Side-chain swaps in an antibody Fv against a RidA family protein

The starting design was an antibody Fv modelled on a patch of helices and loops in a RidA family protein from Spirosoma utsteinense.

Target: MSEFLFIWFQMTFIETPNAPVPGGHYSQAVVHNGLVYLSGILPITPAGEKLNDATVVQQTEQILANLDAILDEAGSQRDKVLKVSIFIADITAWSAVNQVYAQFFGDHRPARSVVPCSTLHYGFGIELEAVAAV

Starting design: VH: QVQLQESGPGLVKPSETLSLTCTVSGGSEFFEFDLLTWIRQSPGKGLEWIGHIFTNGNTGYNPSLKSRLTISIDTSKTQFSLKLSSVTAADTAIYYCVRIDVEDGEYIWGQGTMVTVSS VL: DIQMTQSPSSLSASVGDRVTITCQASQDIISQLNWYQQKPGKAPKLLIYDASFLHTGVPSRFSGSGSGTDFTFTISSLQPEDIATYFCQHLSSNTSAFGGGTKVEIK

The two are predicted to dock like this:
Amino acid sequence: MSEFLFIWFQMTFIETPNAPVPGGHYSQAVVHNGLVYLSGILPITPAGEKLNDATVVQQTEQILANLDAILDEAGSQRDKVLKVSIFIADITAWSAVNQVYAQFFGDHRPARSVVPCSTLHYGFGIELEAVAAV
Amino acid sequence: QVQLQESGPGLVKPSETLSLTCTVSGGSEFFEFDLLTWIRQSPGKGLEWIGHIFTNGNTGYNPSLKSRLTISIDTSKTQFSLKLSSVTAADTAIYYCVRIDVEDGEYIWGQGTMVTVSS
Amino acid sequence: DIQMTQSPSSLSASVGDRVTITCQASQDIISQLNWYQQKPGKAPKLLIYDASFLHTGVPSRFSGSGSGTDFTFTISSLQPEDIATYFCQHLSSNTSAFGGGTKVEIK
């Protein structure tokens, strides 16, 4: 088996100091076969500050900043995001979240699911996960 | 142009049931995350949230009214309704219906209807 | 039960003055708070949602801030057409509550 074929089968585990250190048994993202699989992103700063008392807009802005940082480390960017899943603690906050989200992606329209849920970690209002191309 | 109109009796006797209907018109149908709301205001006083219903039938009721309150929806007629049983003079108010599109943040208010509870 | 305490209940100010109204929630509501303007004989009009988002078509002299339990509504330069009663409201999927309102008058 050639060295070229072996490289295509390897996984790359993404870690960047520009996004929060994982709080458990997971990576910020895993890259395999030209795809970036991101873990759920919480509104936590790279320094570890939890924004659970911040507005849902501020939480969304921090999540999207973390997304950008992880994508950059993975050799990707926001216009290569393929799928986004958004978990929201209270659906009545969605219009505010969506305005921030739509501005972030601009003309790029990834596949998307929005899932109302009851309780998120630490009492956050929002969590996001994504899949992107490299 | 979406419009909301409250309808029902303007005078209700004590101990009876207050019944109001909100009709939504202007070519708009209810969509999956519409939040359909009843709010009242006593003359010259503050606003009181009565309750709301999502188009999927899930409700939220003001705890002070919950034991006397039913909010329901009829999606085929683009209507939602309020029933408040065992009314007293304290239930005299202007009643508003409100449609909130949760996705885009659009709020549409009815004009309000005065309901008087009196013998 | 969530209760909203709004202050002051009334105020008088001159045209051009900065006006500040506060609202306190009985428990943490993050940013789920709206501000409304109501003129006599009319339904309330939404000005601000999610504590700080200006609703479409609302003049920029209106603003909101805060999170958690303490919220502030500001008119940066009071205009004659701003004479009204202002209300805060908490709204979630399960519940809602209004503040007692603030009547704003011109001196």

All structures and outcomes here were computed, and none was measured at the bench. Numbering runs sequentially along each chain and follows no antibody scheme.

Heavy-chain F54 rested against target I91, while V102 and E103 in CDR-H3 met target T92, W94 and S95. Light-chain Y49, D50 and F53 gathered around target A96, with F53 also reaching target V57 and Q99. Light-chain Q32 and S93 hydrogen-bonded to target D90. Each variant was built on and compared with the best design so far, called the reference.

Heavy-chain G105A was evaluated for its effect on binding, and the prediction was strongly favorable. Like the glycine, the alanine only grazed target S95. Elsewhere, heavy-chain F33 reached target P116, heavy-chain E103 traded packing for a hydrogen bond with target W94, and the heavy-chain V102 backbone gained a bond to target S95. Light-chain D28 no longer sat near the like-charged target D53, though light-chain S31 lost its bond to target V56. Alanine may have stiffened CDR-H3 in a useful shape. This variant became the reference.

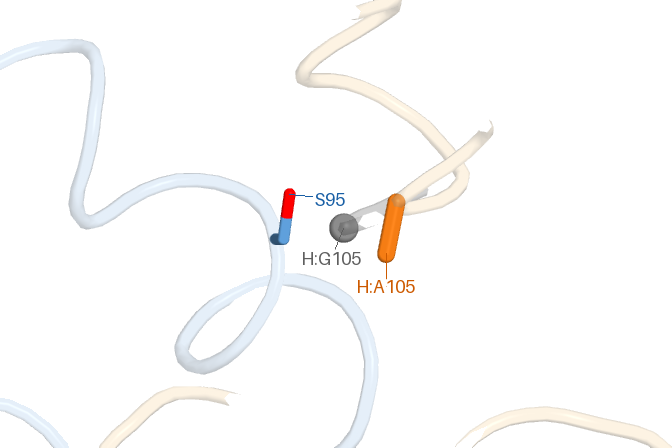
Heavy-chain G105A beside target S95, with the old side chain gray, the new one orange and the target blue. Dashes in these pictures mark polar contacts in a single prediction; the text counts only contacts that most of the models share.

With heavy-chain L35Y + light-chain S31F included, the binder was predicted to fall far short of the reference. The tyrosine pressed against target T92, which leucine had only brushed, and light-chain position 31 left target T55 for A89 and D90. The bulky rings may have displaced the binder, but their effects were not separated. Both were dropped.

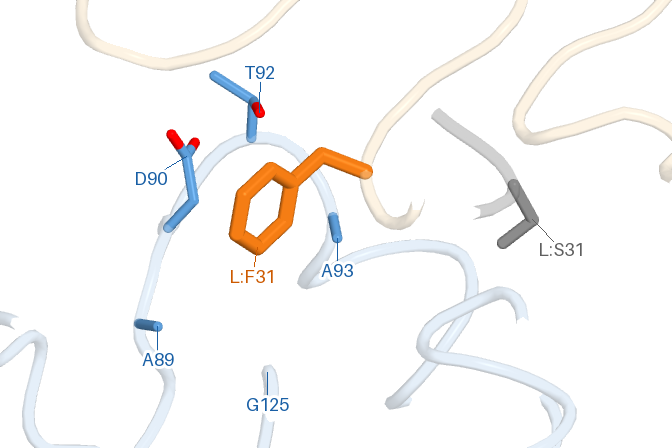
Light-chain S31F near target A89 and D90, with the old binder superimposed on the new pose.

Once the binder acquired heavy-chain V102L, the complex was predicted to be more stable. Valine had leaned on target W94, whereas leucine lay against I91 and T92 and kept the backbone bonds to S95. Heavy-chain F33 shifted from target P116 to W94. The longer aliphatic side chain probably fitted this partly hydrophobic helical surface better. The swap was carried forward.

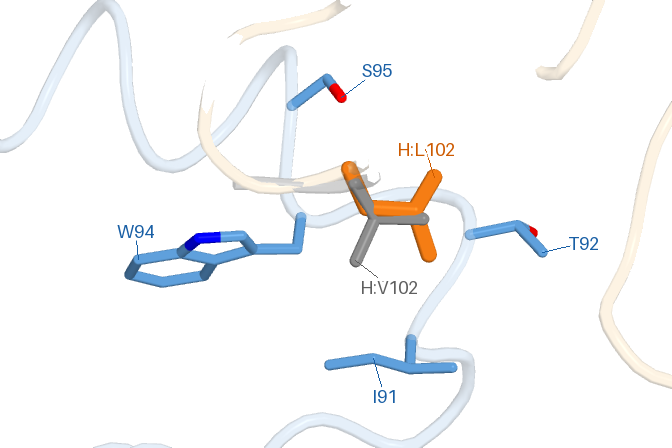
Heavy-chain V102L among target I91, T92, W94 and S95.

In the model, light-chain Q32R appeared to leave binding no better or worse. Glutamine's hydrogen bond to target D90 gave way to a salt bridge and packing with the same residue. The cost of desolvating and ordering arginine may have cancelled the gain. Glutamine stayed.

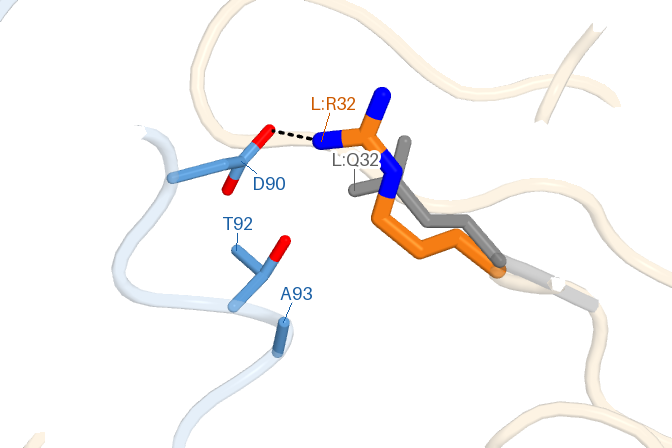
Light-chain Q32R with target D90, T92 and A93.

Given light-chain S92T, the model expected essentially unaltered binding. Both residues only skimmed target D90 and T92, leaving little for an added methyl group to do. Target D90 gained a hydrogen bond from light-chain S93 and lost one from light-chain Q32. The reference stood.

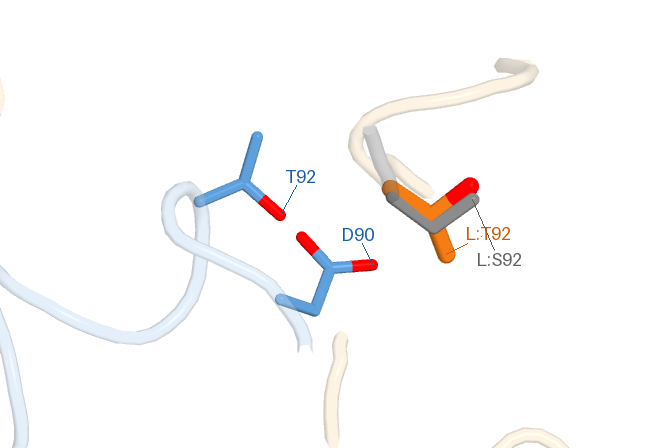
Light-chain S92T near target D90 and T92.

Heavy-chain L35V + light-chain N94K was assessed next, and the predicted effect on binding was favorable. Heavy-chain position 35 stayed at the fringe of target T92, and light-chain position 94 had no lasting target contact before or after. However, heavy-chain F54 and the light-chain S93 backbone both gained contact with target T92. Heavy-chain L102 added target W94 while losing its bond to the S95 backbone. This suggested an indirect resettling, attributable to neither swap alone. Both entered the reference.

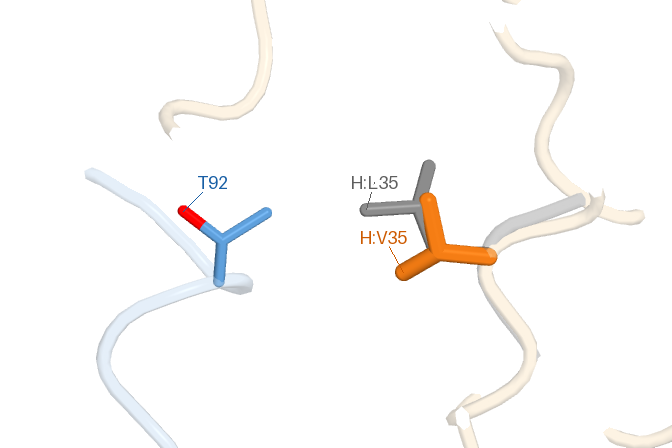
Heavy-chain L35V beside target T92.

With light-chain I30K in place, the binder was expected to outbind the reference. Isoleucine had sat against target T55, whereas lysine lay along D53 and A54 and hydrogen-bonded to the N52 backbone. A long, positive side chain plausibly suited this polar, acidic loop, although no salt bridge appeared. The swap was kept.

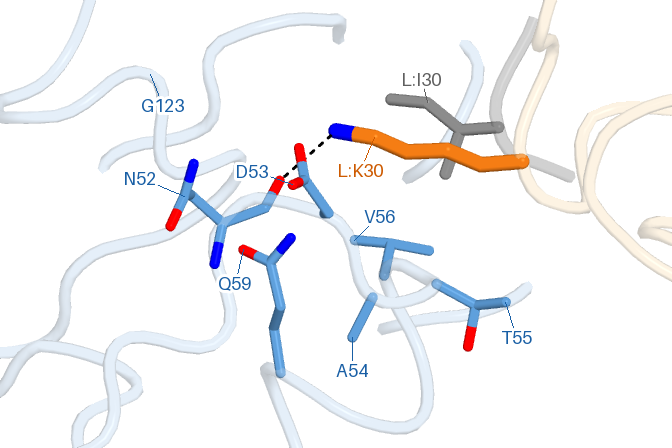
Light-chain I30K alongside target N52, D53, A54 and T55.

When the binder took on light-chain D50I, the modelled complex became less stable. Both side chains contacted target A96, but light-chain K30 lost its packing with target D53, as did light-chain Y49 with target Q99. Light-chain Q32 switched its hydrogen bond from target D90 to T92. The branched hydrophobe seemed to unsettle its neighbors without finding a new partner, and aspartate was retained.

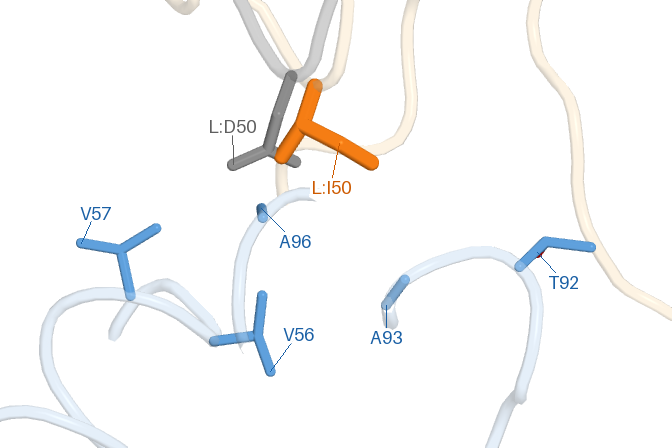
Light-chain D50I near target V56, V57 and A96.

Light-chain S92G appeared to make no real difference to modelled binding. Glycine remained marginal to target D90 and T92, while light-chain Q32 and the light-chain L91 backbone gained hydrogen bonds to T92. Those bonds brought no evident benefit, and serine stayed.

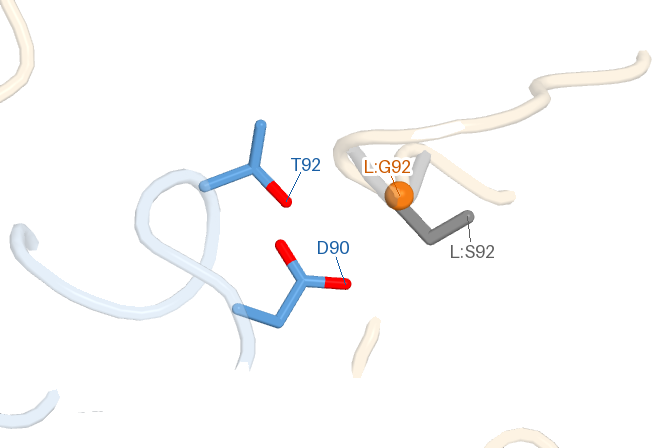
Light-chain S92G beside target D90 and T92.

Given heavy-chain E103H, the model expected diminished binding. In the reference, glutamate hydrogen-bonded to target W94 and N98 and formed a salt bridge with R112. Histidine made only glancing contact with W94, S95 and N98, and light-chain Y49 lost its packing against target Q99. Removing the carboxylate likely undid this polar network. The swap was discarded.

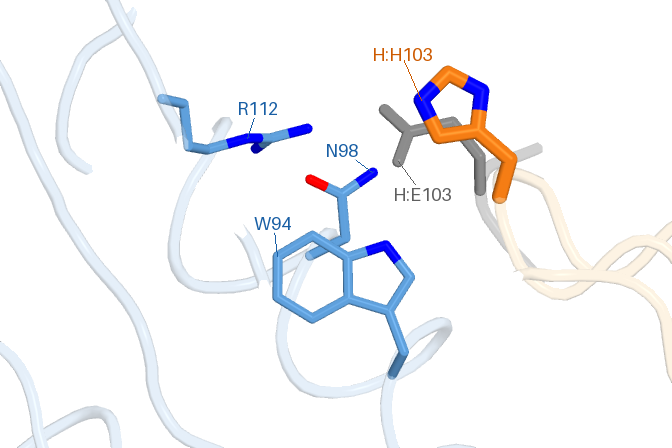
Heavy-chain E103H with target W94, N98 and R112.

Heavy-chain L102Y was evaluated, and the computed call on binding was strongly unfavorable. Leucine had spanned target I91, T92 and W94, but tyrosine kept only T92 and the backbone bond to S95. Heavy-chain F54 slipped off target T92, heavy-chain E103 lost a bond to target N98, and light-chain Y49 lost packing with target Q99. The ring was probably too large and rigid for the site. Leucine remained.

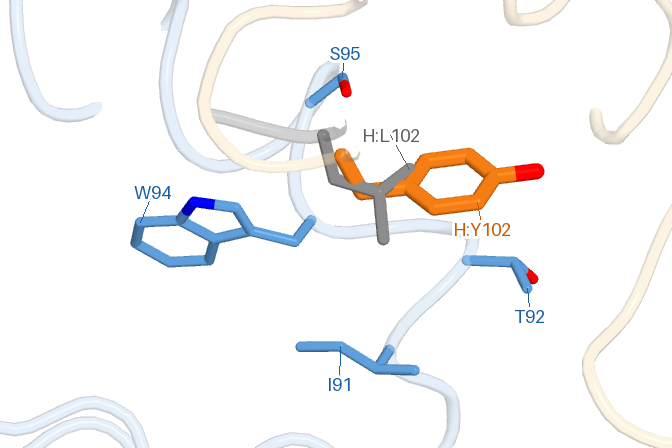
Heavy-chain L102Y among target I91, T92, W94 and S95.

With light-chain S93H included, the binder was predicted to track the reference closely. The backbone bonds to target D90 and T92 persisted, and histidine added packing and a hydrogen bond with D90. The main chain seemed to do the useful work here, and the swap was not kept.

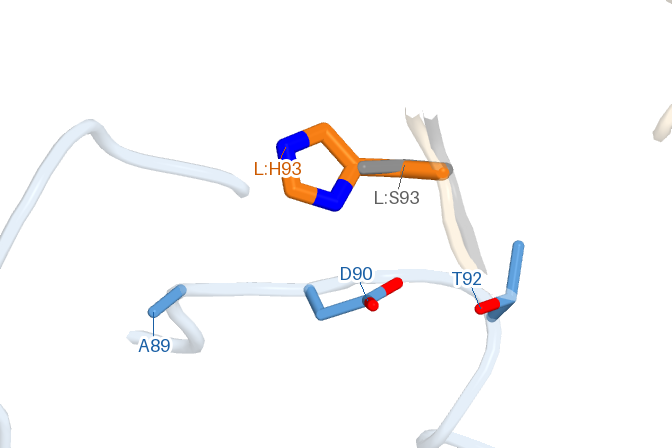
Light-chain S93H near target A89, D90 and T92.

After the binder acquired heavy-chain E29G + D101E, the complex was computed to be about as stable as before. Position 29 never steadily engaged the target, and either acid at 101 scarcely reached target S95. Heavy-chain F33 moved from target W94 to P116, apparently an even trade. Neither swap was adopted.

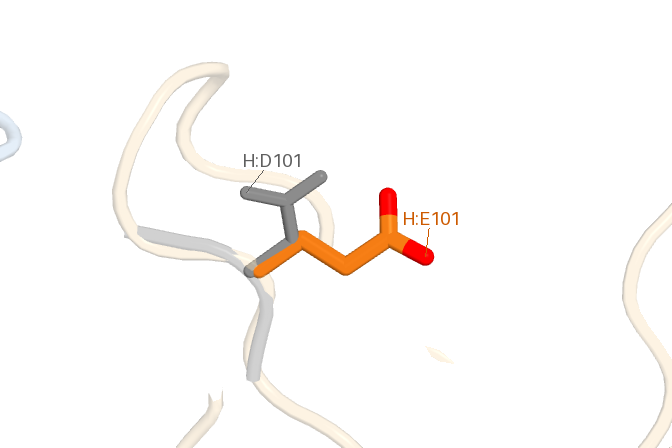
Heavy-chain D101E, with no target residue close enough to draw.

In the model, light-chain Y49V appeared to leave the binder worse at binding. This framework tyrosine had covered target S95 and Q99 and hydrogen-bonded to Q99, whereas valine reached only A96. Light-chain D50 gained contacts with target V56 and V57, but light-chain K30, Q32 and F53 lost theirs with target D53, D90 and A96, respectively. The loss of tyrosine's reach and hydroxyl was the likely cause. The reference was unchanged.

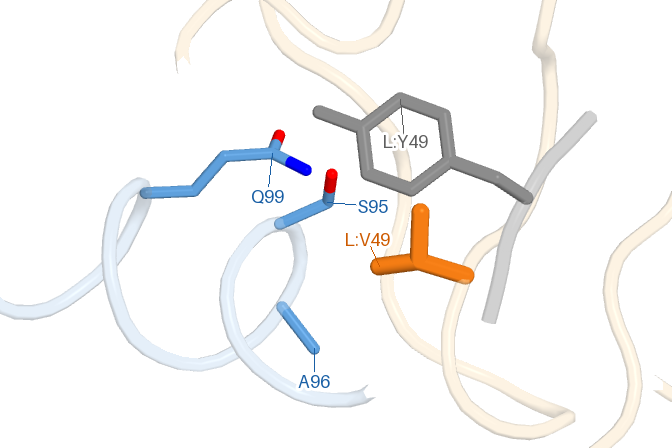
Light-chain Y49V beside target S95, A96 and Q99.

The best design overall carried heavy-chain L35V + V102L + G105A and light-chain I30K + N94K. It was predicted to bind far better than the start, with a confidently modelled interface.

Final design: VH: QVQLQESGPGLVKPSETLSLTCTVSGGSEFFEFDVLTWIRQSPGKGLEWIGHIFTNGNTGYNPSLKSRLTISIDTSKTQFSLKLSSVTAADTAIYYCVRIDLEDAEYIWGQGTMVTVSS VL: DIQMTQSPSSLSASVGDRVTITCQASQDIKSQLNWYQQKPGKAPKLLIYDASFLHTGVPSRFSGSGSGTDFTFTISSLQPEDIATYFCQHLSSKTSAFGGGTKVEIK

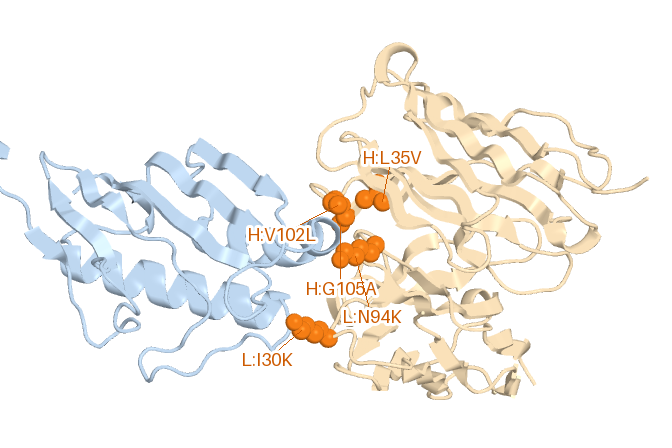
The whole final complex, with the target pale blue, the binder pale orange and the side chains that differ from the start as orange spheres.

On the heavy chain, the predictions favored hydrophobic cover over target I91, T92 and W94, supplied by F33, F54 and L102. Leucine at 102 was preferred to valine and strongly preferred to tyrosine. They also favored glutamate at 103, facing target W94, N98 and R112, and alanine over glycine at 105.

On the light chain, they favored lysine at 30 along target N52 to A54, tyrosine at 49 against target Q99, and aspartate over isoleucine at 50. Light-chain F53 also carried contacts but was never varied. Heavy-chain V35 and light-chain K94 were supported only as a pair, and extra contacts to target D90 or T92 from swaps at light-chain 32, 92 or 93 earned no clear gain. The predictions argued against adding rings at heavy-chain 35 and light-chain 31 together, giving up the heavy-chain 103 carboxylate, or shortening light-chain 49.